Reading the interface of a minibinder

The starting design is a 67-residue minibinder that lays its strands and loops against its target, a pyridoxamine 5'-phosphate oxidase N-terminal domain-containing protein. All structures and binding effects described here are computed predictions, not laboratory measurements.

Target sequence: MPNKVDTTLSNELLTLLKREQYVLLSTIDHETTGPNVSAISWLYAVNERSIVFAVDSESRIVKNIRANDEITITLIGNESTYSIGGKAMLVEERMEGVPLKLTKYMLQIKEVRDVMFYGAKMSVEPAYEKTYDPEAAAKLDRSVMSELKKSNALT

Starting binder: HREPQVHAGPPYLEPDGRWLLVIQYDPEGYGDFRITEVIFSARSEEEAERIAEELVEEKLEELRRQQ

Folding the sequences together gives this model.
Amino acid sequence: MPNKVDTTLSNELLTLLKREQYVLLSTIDHETTGPNVSAISWLYAVNERSIVFAVDSESRIVKNIRANDEITITLIGNESTYSIGGKAMLVEERMEGVPLKLTKYMLQIKEVRDVMFYGAKMSVEPAYEKTYDPEAAAKLDRSVMSELKKSNALT
Amino acid sequence: HREPQVHAGPPYLEPDGRWLLVIQYDPEGYGDFRITEVIFSARSEEEAERIAEELVEEKLEELRRQQ
């Protein structure tokens, strides 16, 4: 069935998203109603239907989701590009247990699509590195990811 | 046209006795926040909170000078 729209994460995508992962987050801009895109990494797939993620509590992302809860996560991985769409639900307005001001959302997945253009594969996965002390950054990331995995045991 | 924004969570006491502040900042005021960390010494939680407020204000002034 070419172009089948899935409603859950495949095992491959679930594996990629059970850790901190570079993704693009698309929201509807609360001022212009146009597309808005940000890169995030603090996310975790709770199960094949749900992804939790954390964003700065004062970010434009929070304002956009408050106005319109439709979001898309774009993942470049598994030799392809995927669109994971659905609605964002507020889980925690201020995450406790982390040393910064973060808001936690849960994406309730409505569709998953392989959106790679015909005749191509992603031959290299994206990579990034921190621009401040790597040890301090890794410790912060572990703290946030640990708290992301808690309290959402909705599975 | 838009103003920079800076905020932080409370300072956190590390196991080694030093304090850590995670500064969240938005240089252009668009709502795209970045992160940096500052480690400092303080003799009490009250002093750490005062230093944290000063560090946040210093970062904001720095961003304003860069505009």

Binder H7 and Q24 hydrogen-bond to target D56, which F33 also touches. Binder V22 and I35 meet a largely nonpolar surface formed by target W42, P99, L100 and L140. Binder Y30 and G31 hold a loop against target R60, while binder R2 and E14 form salt bridges with target E31 and K139, respectively.

Each mutant is made from the best binder so far, called the reference, and compared with it. Mutations carry forward only when their mutant becomes the reference.

Q: Is R2→H/Q24→R likely to improve, impair or maintain binding?

A: It is predicted to impair binding severely. In the reference, R2 pairs with target E31, and Q24 hydrogen-bonds to target D56 and the backbone of target K101. The mutant cannot be placed reliably on the target. A long, positive arginine may fit poorly beside that lysine, but either mutation could be responsible.

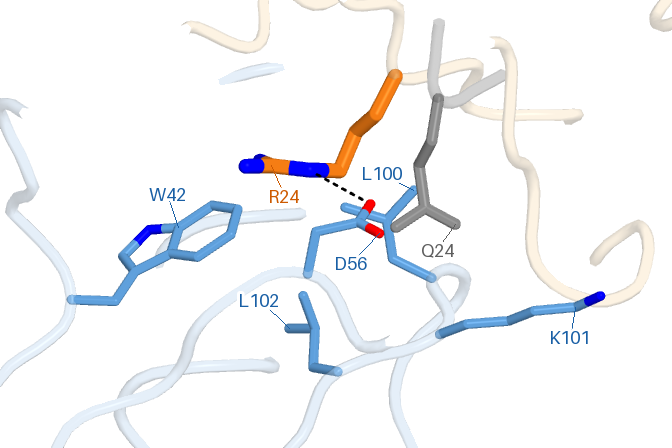
Q24→R is shown with the old side chain gray, the new one orange, and target W42, D56, L100, K101 and L102 blue. Dashes in these pictures mark polar contacts in a single prediction; only those that persist from model to model count as bonds in the text.

Q: Judge the Y30→L mutant: does binding to the target drop?

A: Yes, predicted binding drops sharply. The loop tyrosine hydrogen-bonds to target N36 and lies against target R60, which its backbone also bonds to. With leucine, no dependable binding arrangement emerges, perhaps because it lacks both the flat ring and the hydroxyl.

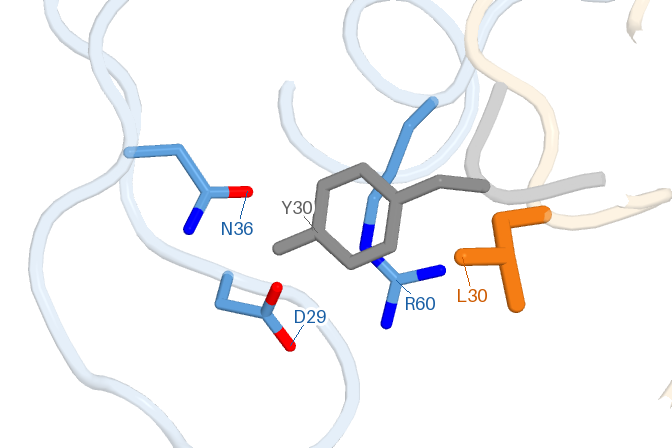
Y30→L is shown with target D29, N36 and R60.

Q: Make a call on E14→Y/F33→I: keep, cut or indifferent?

A: Cut; modelled binding is far worse. The mutations remove the second strand's charge partner for target K139 and the fourth strand's ring against target D56, E58 and S59. The mutant's placement is too uncertain to show new contacts, and the two effects cannot be separated.

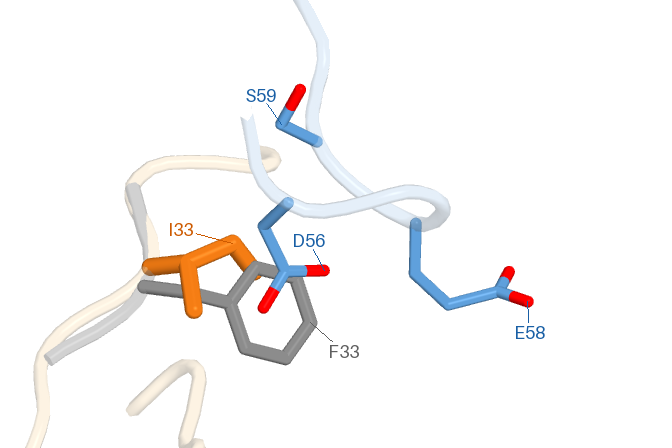
F33→I is shown with target D56, E58 and S59.

Q: Estimate whether V22→Y improves, impairs or maintains binding.

A: It greatly improves predicted binding, and this mutant becomes the reference. On the third strand, valine touches target P99, L100 and L140. Tyrosine keeps those contacts, reaches target Y132 and A136, and hydrogen-bonds to the latter's backbone. The ring probably fills space that valine leaves open, with the hydroxyl anchoring its far end.

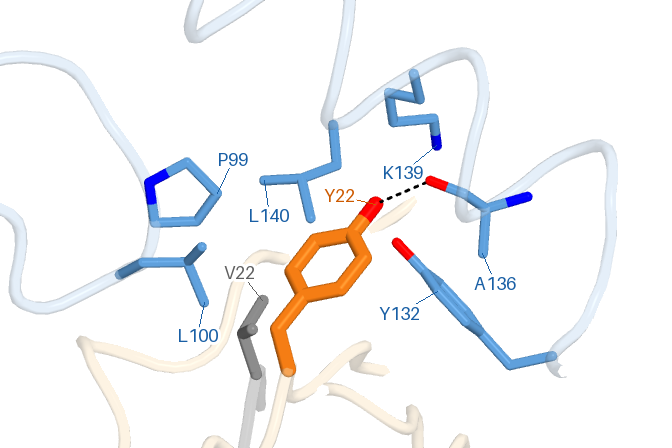
V22→Y is shown with target P99, L100, Y132, A136, K139 and L140.

Q: Does binding drop with F33→R?

A: Yes, it is expected to fall steeply. Phenylalanine rests against target D56, E58 and S59, whereas the arginine mutant finds no convincing position. The nearby acids might seem inviting, but target R60 is also in that loop, and a long, charged side chain may be hard to accommodate.

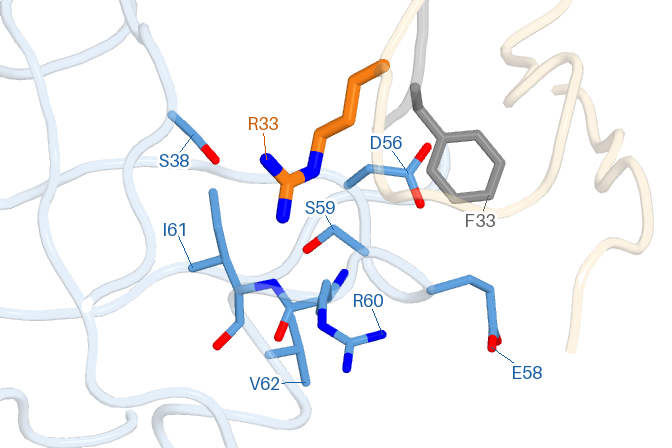
F33→R is laid onto the reference's pose beside target D56, E58, S59 and R60.

Q: Keep, cut or indifferent: what is your call on G9→N/D32→R?

A: Cut; computed binding is much weaker. Both loop positions originally only graze the target. N9 now lies against target P99 and L100 and hydrogen-bonds to target K101 and the V98 and L100 backbone, while binder R32 bonds to the backbone of target V37. However, binder Y22 loses target Y132. The added bonds may come at the cost of a good fit elsewhere.

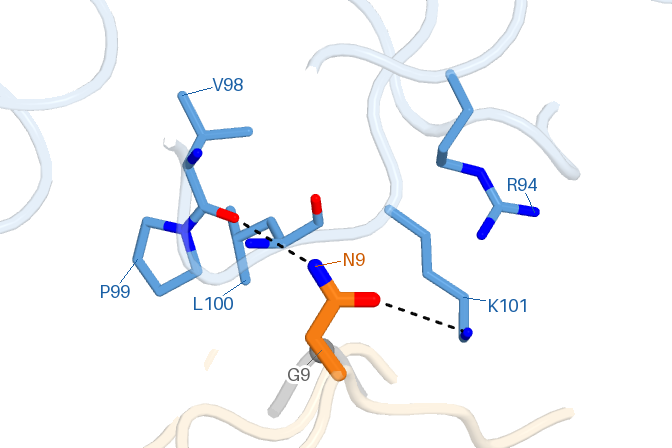
G9→N is shown with target R94, V98, P99, L100 and K101.

Q: Would you expect Y22→T/F33→Y to improve, impair or maintain binding?

A: The prediction is a large impairment, with no trustworthy bound structure. Threonine is probably too short to span target P99, Y132 and A136 as Y22 does. The hydroxyl added at binder position 33, previously against target D56 and E58, may also contribute.

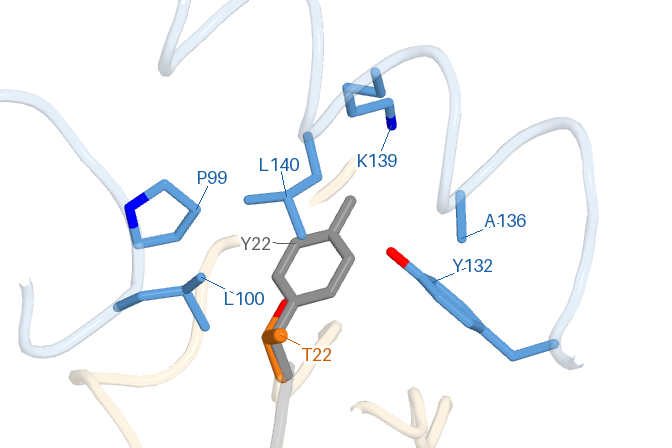
Y22→T is laid onto the reference's pose among target P99, L100, Y132, A136 and L140.

Q: Judge H7→T: does binding fall?

A: Yes, predicted binding falls. The first-strand histidine hydrogen-bonds to target D56 and leans against target E58 and K101. Threonine loses the bond and only brushes the other two, and binder Q24 no longer nestles against target K101. Threonine is polar but seems to lack the necessary reach.

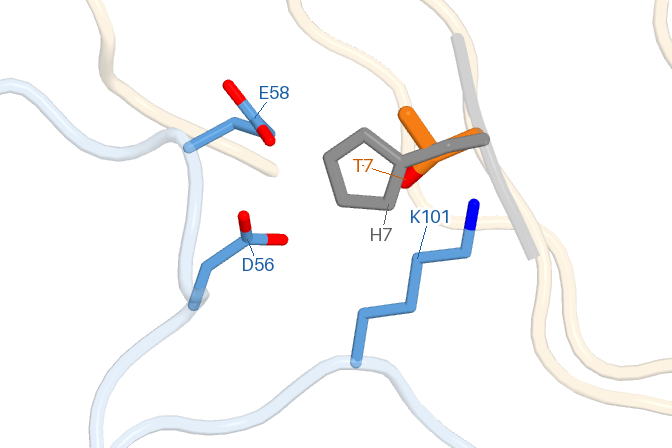
H7→T is shown with target D56, E58 and K101.

Q: Give a call on A8→S/E37→N: keep, cut or indifferent?

A: Keep; modelled binding improves, making this the reference. Loop position 8 still scarcely meets target K101, and position 37 on the fourth strand still sits against target Y132 and A136, so the contacts do not explain the gain. Removing a negative charge near target D133 might help, but neither mutation is tested alone.

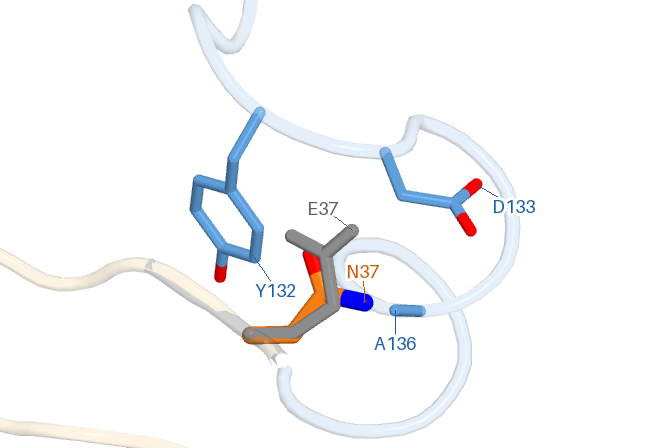
E37→N is shown with target Y132, D133 and A136.

Q: Estimate the effect of Y12→V/L20→M: is binding improved, impaired or maintained?

A: It is predicted to improve, and both mutations join the reference. On the second strand, valine gives up most of tyrosine's contact with target P99. On the third, methionine touches target A136 as leucine does. Its flexibility may allow a better fit, but the contacts give no clear reason to credit either mutation.

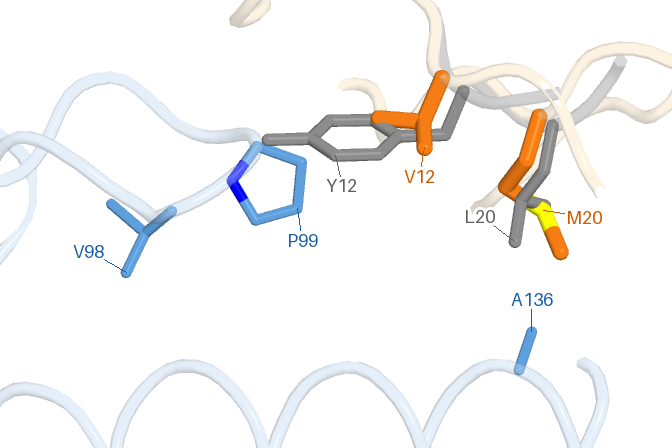
Y12→V/L20→M is shown with target V98, P99 and A136.

Q: Consider E14→W: does binding drop?

A: No, computed binding holds about steady, and the reference keeps E14. Tryptophan trades the salt bridge to target K139 for contact along target E135, A136 and K139, while binder N37 gains a hydrogen bond to the backbone of target D133. These changes may offset one another.

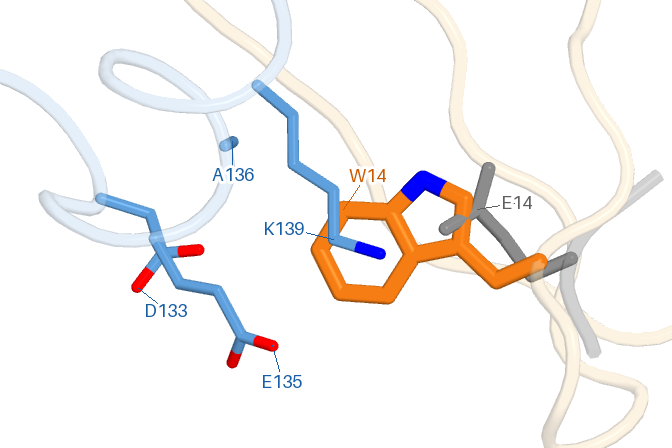
E14→W is shown with target D133, E135, A136 and K139.

Q: How would you call R2→Q/H7→K: keep, cut or indifferent?

A: Cut; predicted binding worsens. Q2 loses the salt bridge to target E31 and finds no lasting partner. K7 replaces histidine's hydrogen bond with salt bridges to target D56 and E58, staying against target K101. Binder I35 gains target L100, but binder Y22 loses target Y132. The new charge pairs apparently fail to cover the losses, though neither mutation can be singled out.

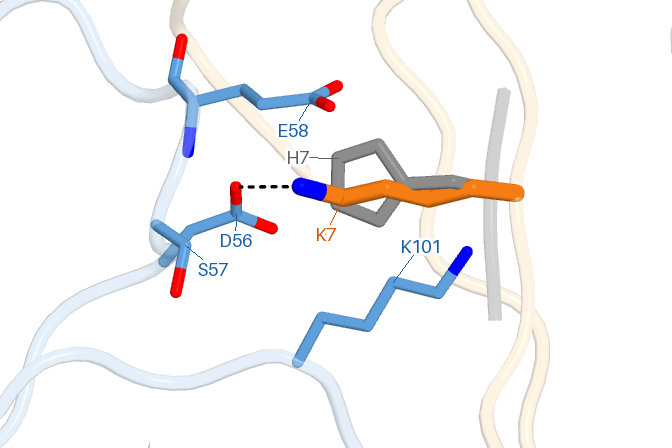
H7→K is shown with target D56, S57, E58 and K101.

Q: Is E14→D likely to improve, impair or maintain binding?

A: It roughly maintains modelled binding, so the reference stands. The shorter aspartate still forms the salt bridge with target K139. Together with the tryptophan result, this suggests a fairly tolerant position.

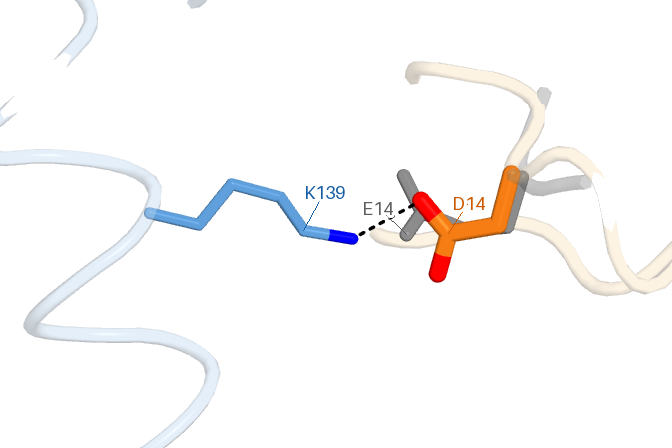
E14→D is shown with target K139.

Q: Judge the P10→L/F33→V mutant: does binding weaken?

A: No, it is predicted to stay about level, and the reference is unchanged. Leucine loosens the loop's contact with target P99, while valine keeps target D56 and S59 but loses E58. A ring at binder position 33 thus seems dispensable, at least alongside L10, which cautions against blaming isoleucine alone for the E14→Y/F33→I result.

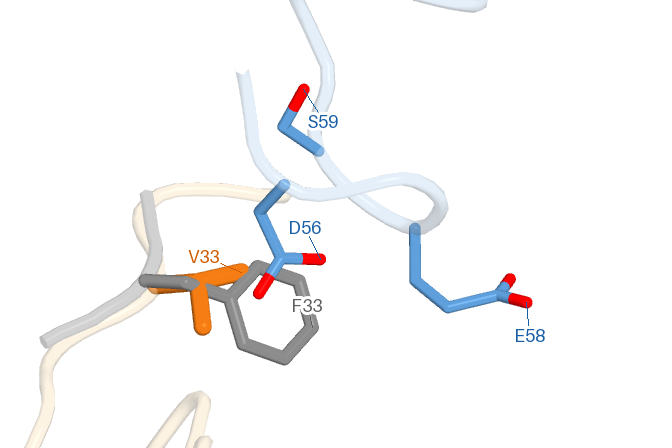
F33→V is shown with target D56, E58 and S59.

Q: Make a call on T36→V: keep, cut or indifferent?

A: Indifferent; expected binding is essentially flat, and T36 stays. These similarly shaped side chains on the fourth strand both only skim target Y132, so the hydroxyl probably adds little.

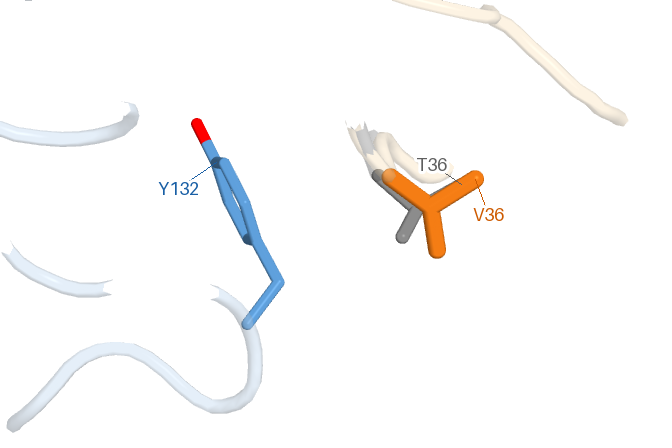
T36→V is shown with target Y132.

Q: Estimate whether Y22→M/I35→Y improves, impairs or maintains binding.

A: It strongly impairs predicted binding. M22 retains target P99, L100 and Y132 but loses L140 and A136, including the backbone hydrogen bond. Binder Y35 keeps isoleucine's contacts with target W42 and Y132 but exchanges L140 for L100. Neither position now reaches target L140, so a looser hold on that helix is a plausible cause.

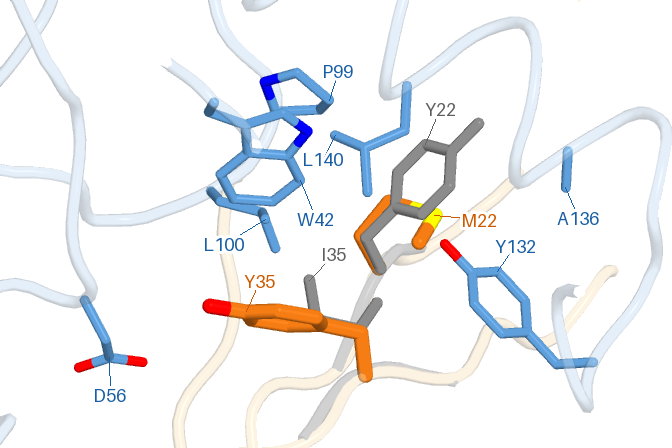
Y22→M/I35→Y is shown with target W42, P99, L100, Y132, A136 and L140.

The best design overall carries A8→S/Y12→V/L20→M/V22→Y/E37→N. It is predicted to bind far better than the start, with a confidently modelled interface.

Final binder: HREPQVHSGPPVLEPDGRWMLYIQYDPEGYGDFRITNVIFSARSEEEAERIAEELVEEKLEELRRQQ

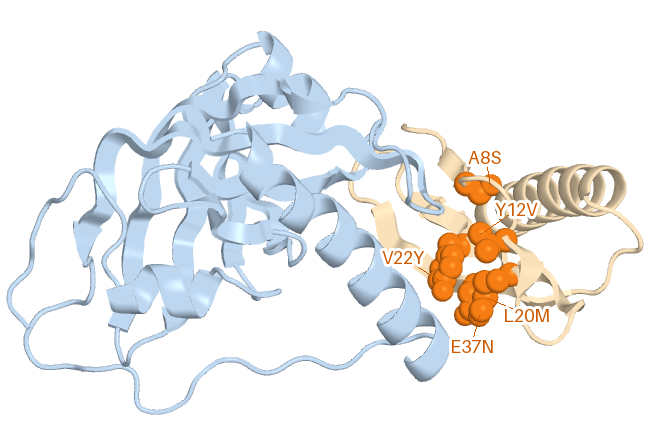
The final complex is shown with the target pale blue, the binder pale orange, and side chains that differ from the start as orange spheres.

Against this target, the predictions most clearly favor tyrosine at binder position 22, where a large ring with a polar tip spans target P99, L100, Y132 and L140 and bonds to the A136 backbone. They also favor tyrosine at 30 for target N36 and R60, and histidine at 7 for target D56. Support for neutral, hydrogen-bonding Q24, nonpolar I35 and positive R2 comes only from paired mutations, as does support for S8 with N37 and V12 with M20. Binder position 14 accepts either acid or tryptophan, 36 accepts valine, and 33 appears best kept nonpolar.

The predictions argue against shortening the side chains at 7, 22 or 30, placing arginine at 33 or possibly 24, and adding polar contacts at the expense of the fit between binder Y22 and target Y132.